Biochemist: Here is the starting design, an 81-residue minibinder: SLTAFERKLMLARAGFVYYYIKQEYRFFRENGLEGSKEYRVFLAFARENAAKIERVFEKLGMKPDDPLVKEVRSAFKKILQ

Its target is a DUF2188 domain-containing protein from Alphaproteobacteria: MDGSPTKSRYYVVYDDGAWMIQCDGENSEPYMYRNDAFRDAVALAHLDGRNGRLADVIVQSEDDLFRPGWDSTRDSYPPPLVPEH

Here is the predicted structure of the unmutated complex.
Amino acid sequence: MDGSPTKSRYYVVYDDGAWMIQCDGENSEPYMYRNDAFRDAVALAHLDGRNGRLADVIVQSEDDLFRPGWDSTRDSYPPPLVPEH
Amino acid sequence: SLTAFERKLMLARAGFVYYYIKQEYRFFRENGLEGSKEYRVFLAFARENAAKIERVFEKLGMKPDDPLVKEVRSAFKKILQ
Repeated sequence: MDGSPTKSRYYVVYDDGAWMIQCDGENSEPYMYRNDAFRDAVALAHLDGRNGRLADVIVQSEDDLFRPGWDSTRDSYPPPLVPEH
Repeated sequence: SLTAFERKLMLARAGFVYYYIKQEYRFFRENGLEGSKEYRVFLAFARENAAKIERVFEKLGMKPDDPLVKEVRSAFKKILQ
């Protein structure tokens, strides 16, 4: 099969009162907190990286703009752990 | 039945818990805290989650020779013994 490089991109988005992870038209269950969705999105991207695939996480910020949050080529895993409230 | 995305997320979540436990184990060991009550509480947590992660492997039909399964089992054998 064609081995063309593909990059998995996980979006952490806010929609209709909840956070979710979106990738390739698929949505996760809803999350109450962005940080929980982000943590799971990074875990997904890291799993792809273990399998030799490029992956990143793009996060919707407080200003509704999307910004890079994590990238398999530049960021370590796990990201620094901060206690949740 | 779970979709492919849901299966992947389930595995990714198990992986996060595994890496967290590895990081905590390293902390206790590097600081000489294996005799503490906090370490015994940690081991109980690790044991509980080792069982949960095994159930995830079973539910997802993952083979014993899968590199992640081998890594996780080897690590928990070390941590819990």

How does the binder sit?

Structural biologist: The structures and the changes in binding are all predictions, not measurements. Binder helix 1 lies against a target helix and nearby loops. Its F5 rests on target I21, E26, N27, S28 and L44, while its L9, L11 and A12 cover target D40, A43, L44 and L47. Binder K8 forms a salt bridge with target D48, and binder R13 with target E29 and D40. Farther along, binder F16, Y19 and Y20 reach the target loop running from Y77 to L81. From helix 3, binder E71 pairs with target R50.

Biochemist: The first round is K22Y. Does that variant hold the target more tightly?

Structural biologist: Seemingly not; its predicted grip stays similar. Position 22 is on binder helix 1, but neither lysine nor tyrosine keeps in touch with the target. Binder Y20 loses its contact with target L81, at no evident cost. The starting design remains the running best.

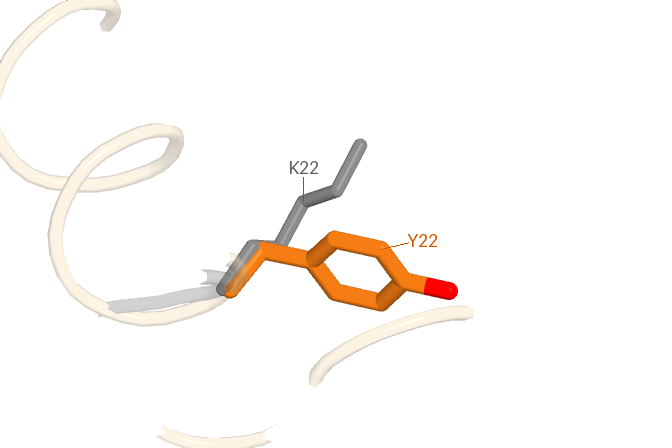
The K22Y site has no target residue near enough to draw; close-ups show old side chains in gray, new ones in orange and target residues in blue. Only one of the repeated predictions is pictured each time, with dashes for its possible hydrogen bonds; the text counts only contacts that most of the models share.

Biochemist: Is binding preserved with F5Y+R13V?

Structural biologist: No, it's predicted to fall sharply. Tyrosine adds a hydroxyl to a ring lying against target I21 and L44. Valine cannot replace R13's salt bridges or its hydrogen bond to target Y31. Either could hurt, but the variant has no reliable pose, and I can't divide the blame.

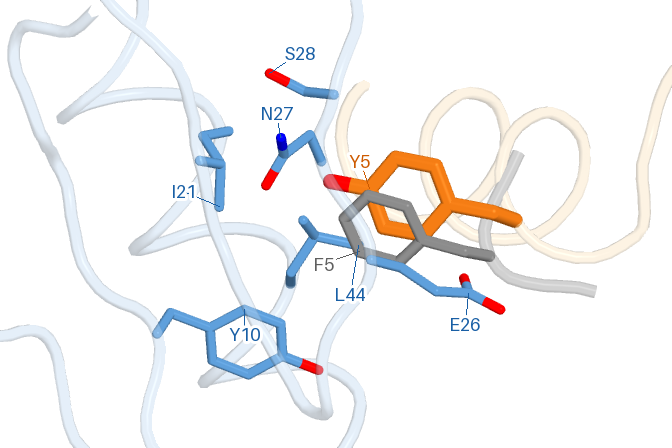
F5Y is shown among target Y10, I21, E26, N27, S28 and L44.

Biochemist: What would you anticipate from Y19L+Q23F?

Structural biologist: Essentially no change in predicted binding. Leucine keeps Y19's contact with target Y77, but gives up target H46 and the hydrogen bond to target R50. One helical turn along, F23 rests on target P78, which glutamine only grazes. The effects may cancel, or both may be small.

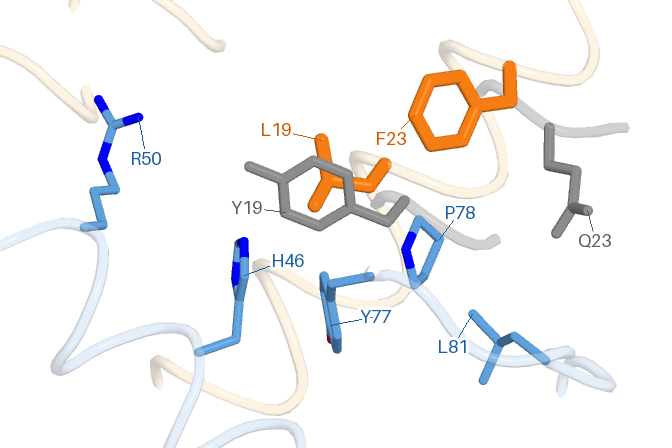
Y19L+Q23F appears with target H46, R50, Y77, P78 and L81.

Biochemist: Does R13M alone tighten the hold?

Structural biologist: Seemingly not; the modelled grip loosens. No dependable pose emerges, but methionine retains a long, flexible chain while losing the charged group that engages target E29, D40 and Y31. I infer that this acidic patch needs more than hydrophobic packing.

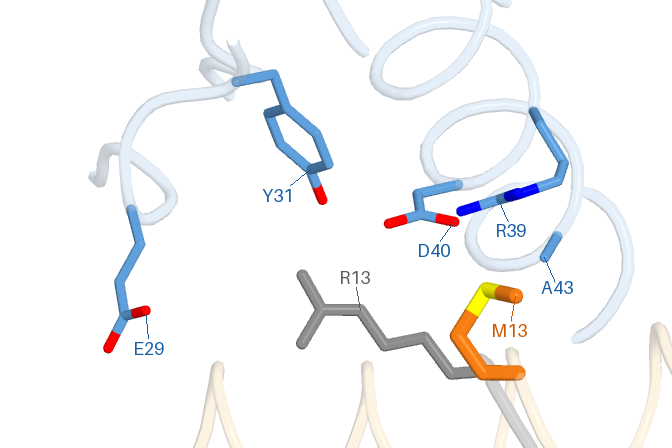
R13M is drawn beside target E29, Y31 and D40.

Biochemist: Does binding survive F5W+L11F intact?

Structural biologist: No, the prediction is that it's reduced. Both mutations enlarge hydrophobic side chains, F5 against target I21 and the adjoining loop, and L11 against target L47. Crowding is plausible, though the new placement is uncertain and neither mutation is tested alone.

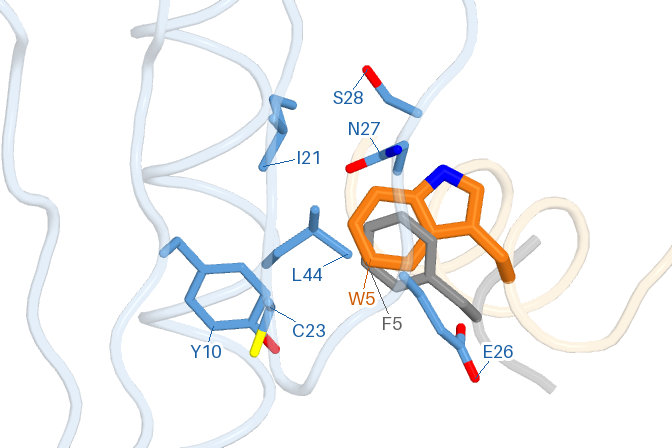
F5W is shown with target I21, C23, E26, N27, S28 and L44.

Biochemist: What do you expect if Y19A trims that tyrosine down?

Structural biologist: About the same computed binding. Alanine still touches target Y77, while the contacts with target H46 and R50 disappear. With no second mutation to compensate, this suggests that the ring and its hydrogen bond contribute little overall.

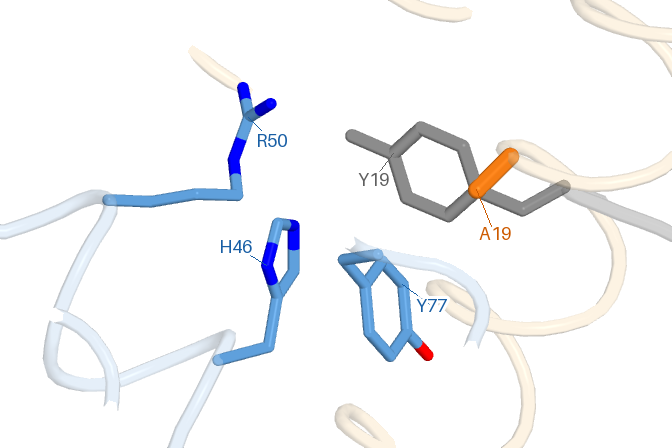
Y19A appears alongside target H46, R50 and Y77.

Biochemist: Does the A12D variant grip more firmly?

Structural biologist: Apparently not; its predicted grip is far weaker. The methyl group of binder A12 nestles against A43 and L44 on the target helix. Aspartate would push extra bulk and a charge into that hydrophobic spot, near the acidic target D40. That is an inference, since the variant can't be placed with confidence.

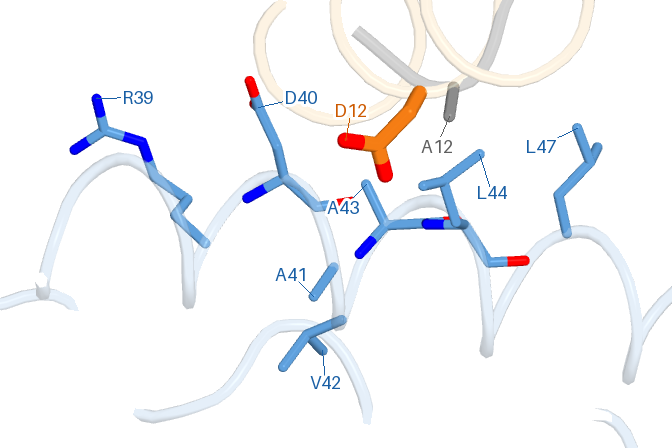
A12D is laid onto the earlier design's pose, near target D40, A43, L44 and L47.

Biochemist: Is binding retained with A12N+P67N?

Structural biologist: No, it's computed to drop steeply, again without a trustworthy pose. Binder P67, in helix 3, only brushes target R50, whereas A12 is central. Asparagine is neutral, so size or polarity at position 12 could explain both this round and A12D. Replacing the proline could also contribute.

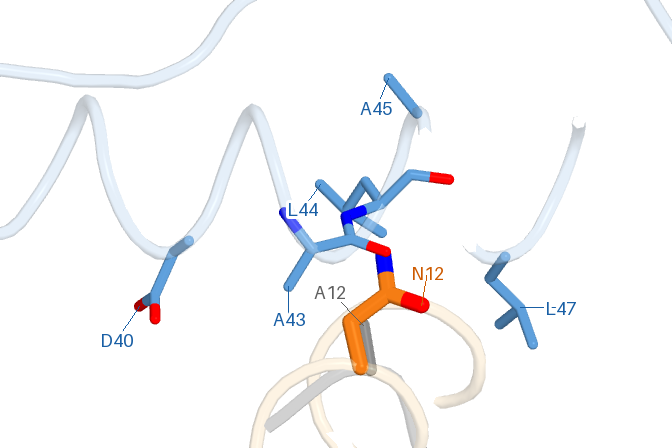
A12N is overlaid on the earlier design's pose, with target D40, A43, L44 and L47.

Biochemist: What outcome would you anticipate for F5I?

Structural biologist: A decline in predicted binding. Isoleucine is still hydrophobic, but it is shorter and branches near the backbone. Its contacts are uncertain; it probably can't stretch from target L44 to the E26–S28 loop as the flat phenyl ring does.

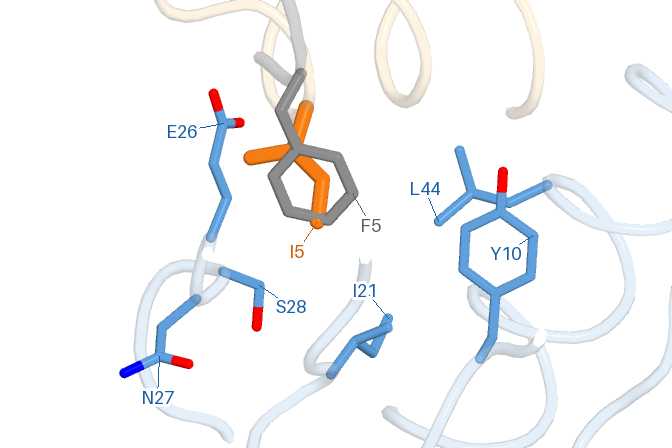
F5I is drawn among target I21, E26, N27, S28 and L44.

Biochemist: Does Y19V hold on more tightly?

Structural biologist: Seemingly not; the modelled hold is much the same. Like leucine and alanine, valine keeps target Y77 and loses target H46 and R50. This position appears undemanding about shape.

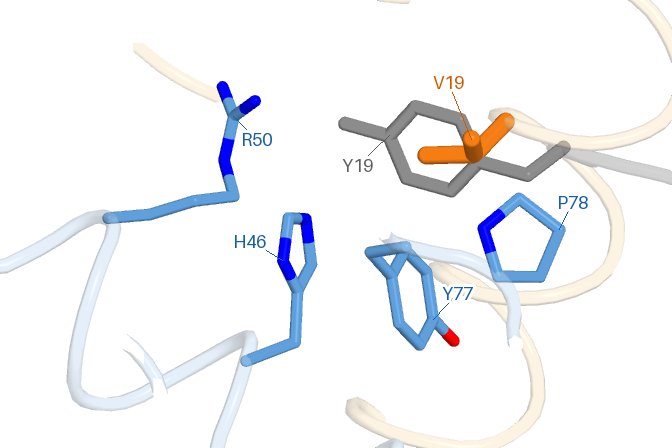
Y19V is shown beside target H46, R50, Y77 and P78.

Biochemist: Is binding preserved in R13F+E71K?

Structural biologist: No, it's predicted to be greatly reduced. Phenylalanine removes the charge facing target E29 and D40, while lysine puts a positive charge where glutamate pairs with target R50. Both look electrostatically unfavorable, but there is no reliable pose, and the share due to E71K is unknown.

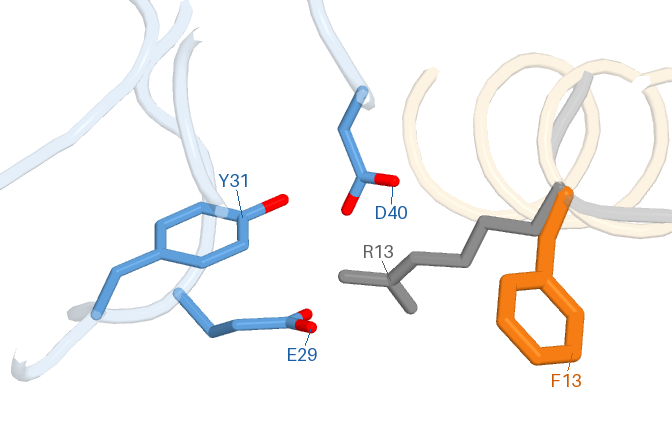
R13F is placed on the earlier design's pose, next to target E29, Y31 and D40.

Biochemist: And your expectation for K8L+R13S?

Structural biologist: A large decline in computed binding. Binder K8 pairs with target D48, hydrogen-bonds to target Y10 and leans on target L44. Leucine could supply only the packing, and serine is too short and uncharged to mimic R13. The new contacts are unresolved, but losing both polar anchors is a plausible cause.

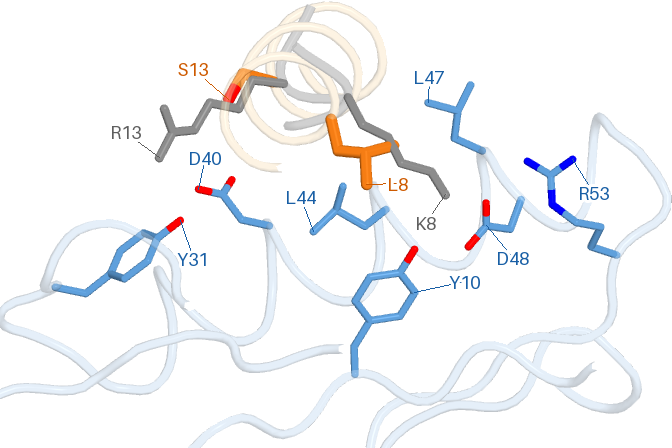
K8L+R13S is laid onto the earlier design's pose, with target Y10, Y31, D40, L44 and D48.

Biochemist: Does Y19D strengthen the grip?

Structural biologist: Seemingly not; it's predicted to stay similar. Aspartate forms a salt bridge with target R50 and touches target P78, but loses the packing on target H46 and Y77. Binder K8 also picks up target L47. The new ion pair may only repay the lost packing and the cost of shedding water. The running best is still the starting design.

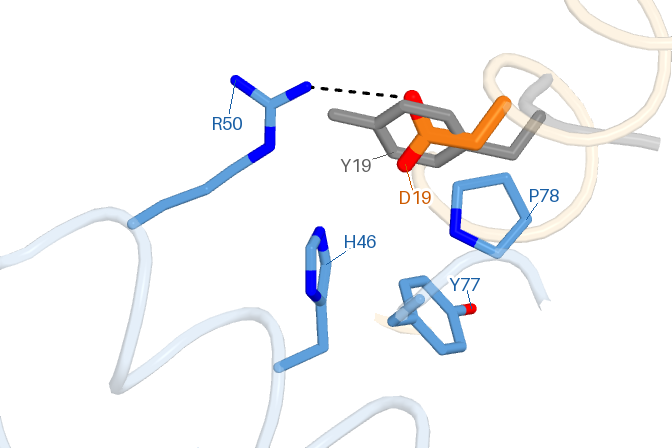
Y19D appears with target H46, R50, Y77 and P78.

Biochemist: Is binding maintained with F16L+K70R?

Structural biologist: Maintained and greatly improved, in the prediction. Binder F16 lies against target R39 and L81; leucine keeps R39 and trades L81 for target A43 and Y77. Elsewhere, binder Y20 gains a hydrogen bond to the backbone of target P79, binder K8 reaches target L47, and binder L68 meets target R50. The smaller side chain may let the binder settle more snugly. Position 70, in helix 3, has no lasting target contact before or after, so F16L is the likelier cause, though nothing isolates it. Both mutations carry forward as the running best.

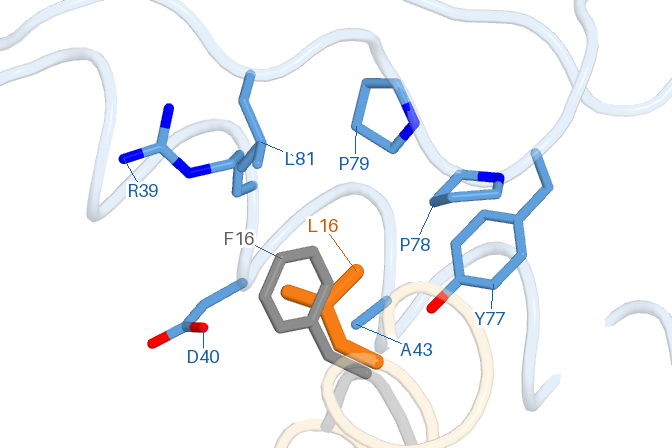
F16L is shown among target R39, A43, Y77, P79 and L81.

Biochemist: On that background, what would you anticipate from Y20Q?

Structural biologist: A drop in modelled binding. The tyrosine lies on target P78 and L81 and hydrogen-bonds to the backbone of target P79. Glutamine keeps none of this, and binder K8 and L16 lose target L47 and A43, respectively. Aromatic rings pack well against proline, so Y20 may steady the wider interface from this loop. The tyrosine stays.

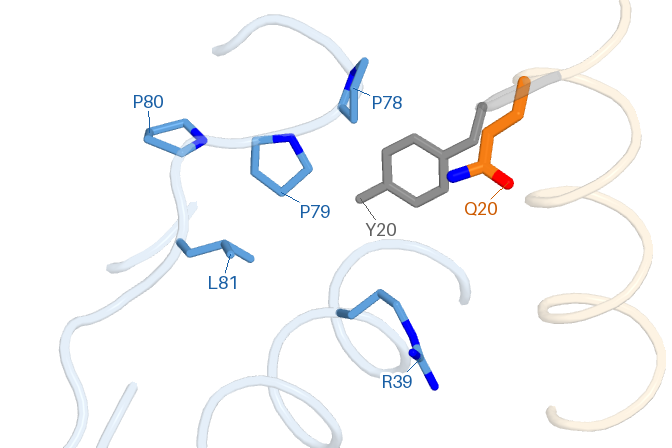
Y20Q is drawn with target R39, P78, P79, P80 and L81.

Biochemist: Does adding E24G make the hold tighter?

Structural biologist: Seemingly yes, and by a large predicted margin. The contacts don't explain it. Neither residue at this helix 1 position steadily touches the target, and the only contact change is that binder Y19 loses its hydrogen bond to target R50. Removing a negative charge or relaxing the helix might help, but that is speculation. E24G joins the running best.

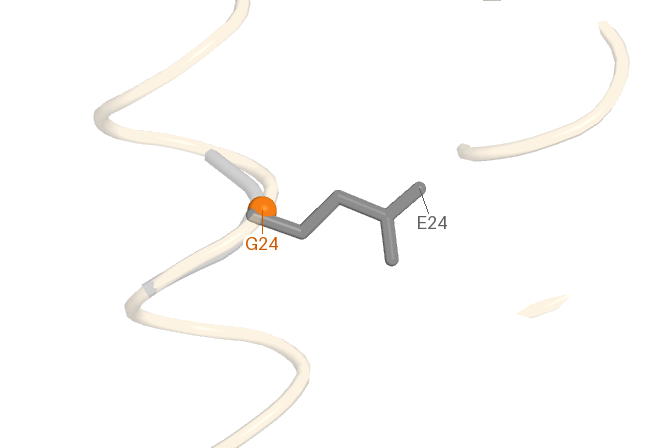
The E24G site is shown, with no target residue close enough to draw.

Biochemist: Is binding preserved when K22Y goes into this version?

Structural biologist: No, here it's predicted to weaken, so K22 stays. Position 22 again has no steady target contact with either side chain. Binder Y19 regains its hydrogen bond to target R50, which hardly explains a loss. A mutation that is neutral in the starting design can apparently be costly in another background.

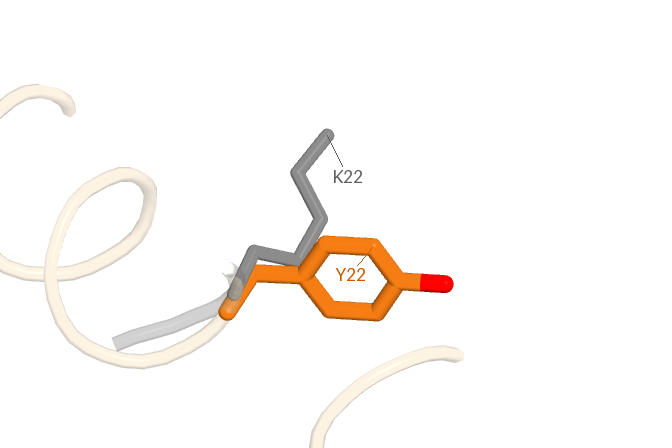
K22Y is shown in this background, with no target residue within drawing range.

Biochemist: Which design is best overall?

Structural biologist: F16L+E24G+K70R, which has a confidently modelled interface and is predicted to bind far better than the start: SLTAFERKLMLARAGLVYYYIKQGYRFFRENGLEGSKEYRVFLAFARENAAKIERVFEKLGMKPDDPLVREVRSAFKKILQ

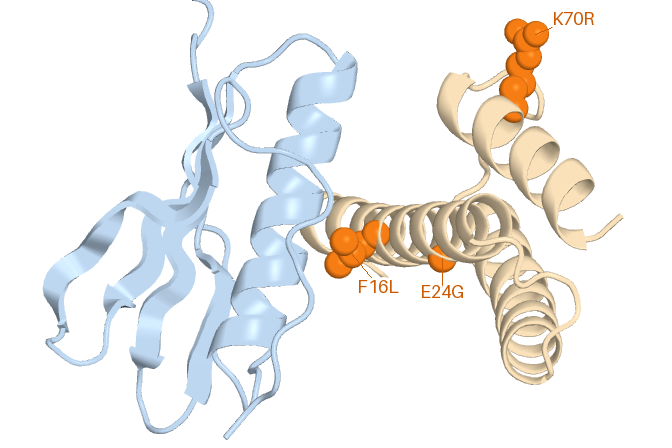
The whole final complex shows the target in pale blue and the binder in pale orange, with orange spheres marking F16L+E24G+K70R.

Biochemist: So what does this target want from a binder?

Structural biologist: The predictions favor a closely fitting hydrophobic face on binder helix 1. That means phenylalanine at 5, where every variant tried fares worse, and a tiny nonpolar residue at 12 against target A43 and L44, flanked by binder L9 and L11. They favor arginine at 13, which in the final design engages target D40 and Y31, and tyrosine at 20 against the target's proline-rich loop. Binder K8 and E71 complement target D48 and R50 and seem worth keeping, though each is changed only alongside R13.

Leucine at 16 is favored together with arginine at 70, and so is glycine at 24, for reasons the contacts don't reveal. Position 19 tolerates varied side chains in the starting design, with no computed gain even from a new salt bridge. The predictions argue against bulk or polarity at 12, removing the charge at 13, swapping the ring at 20 for glutamine, and assuming that a position like 22 is free to change because it doesn't touch the target.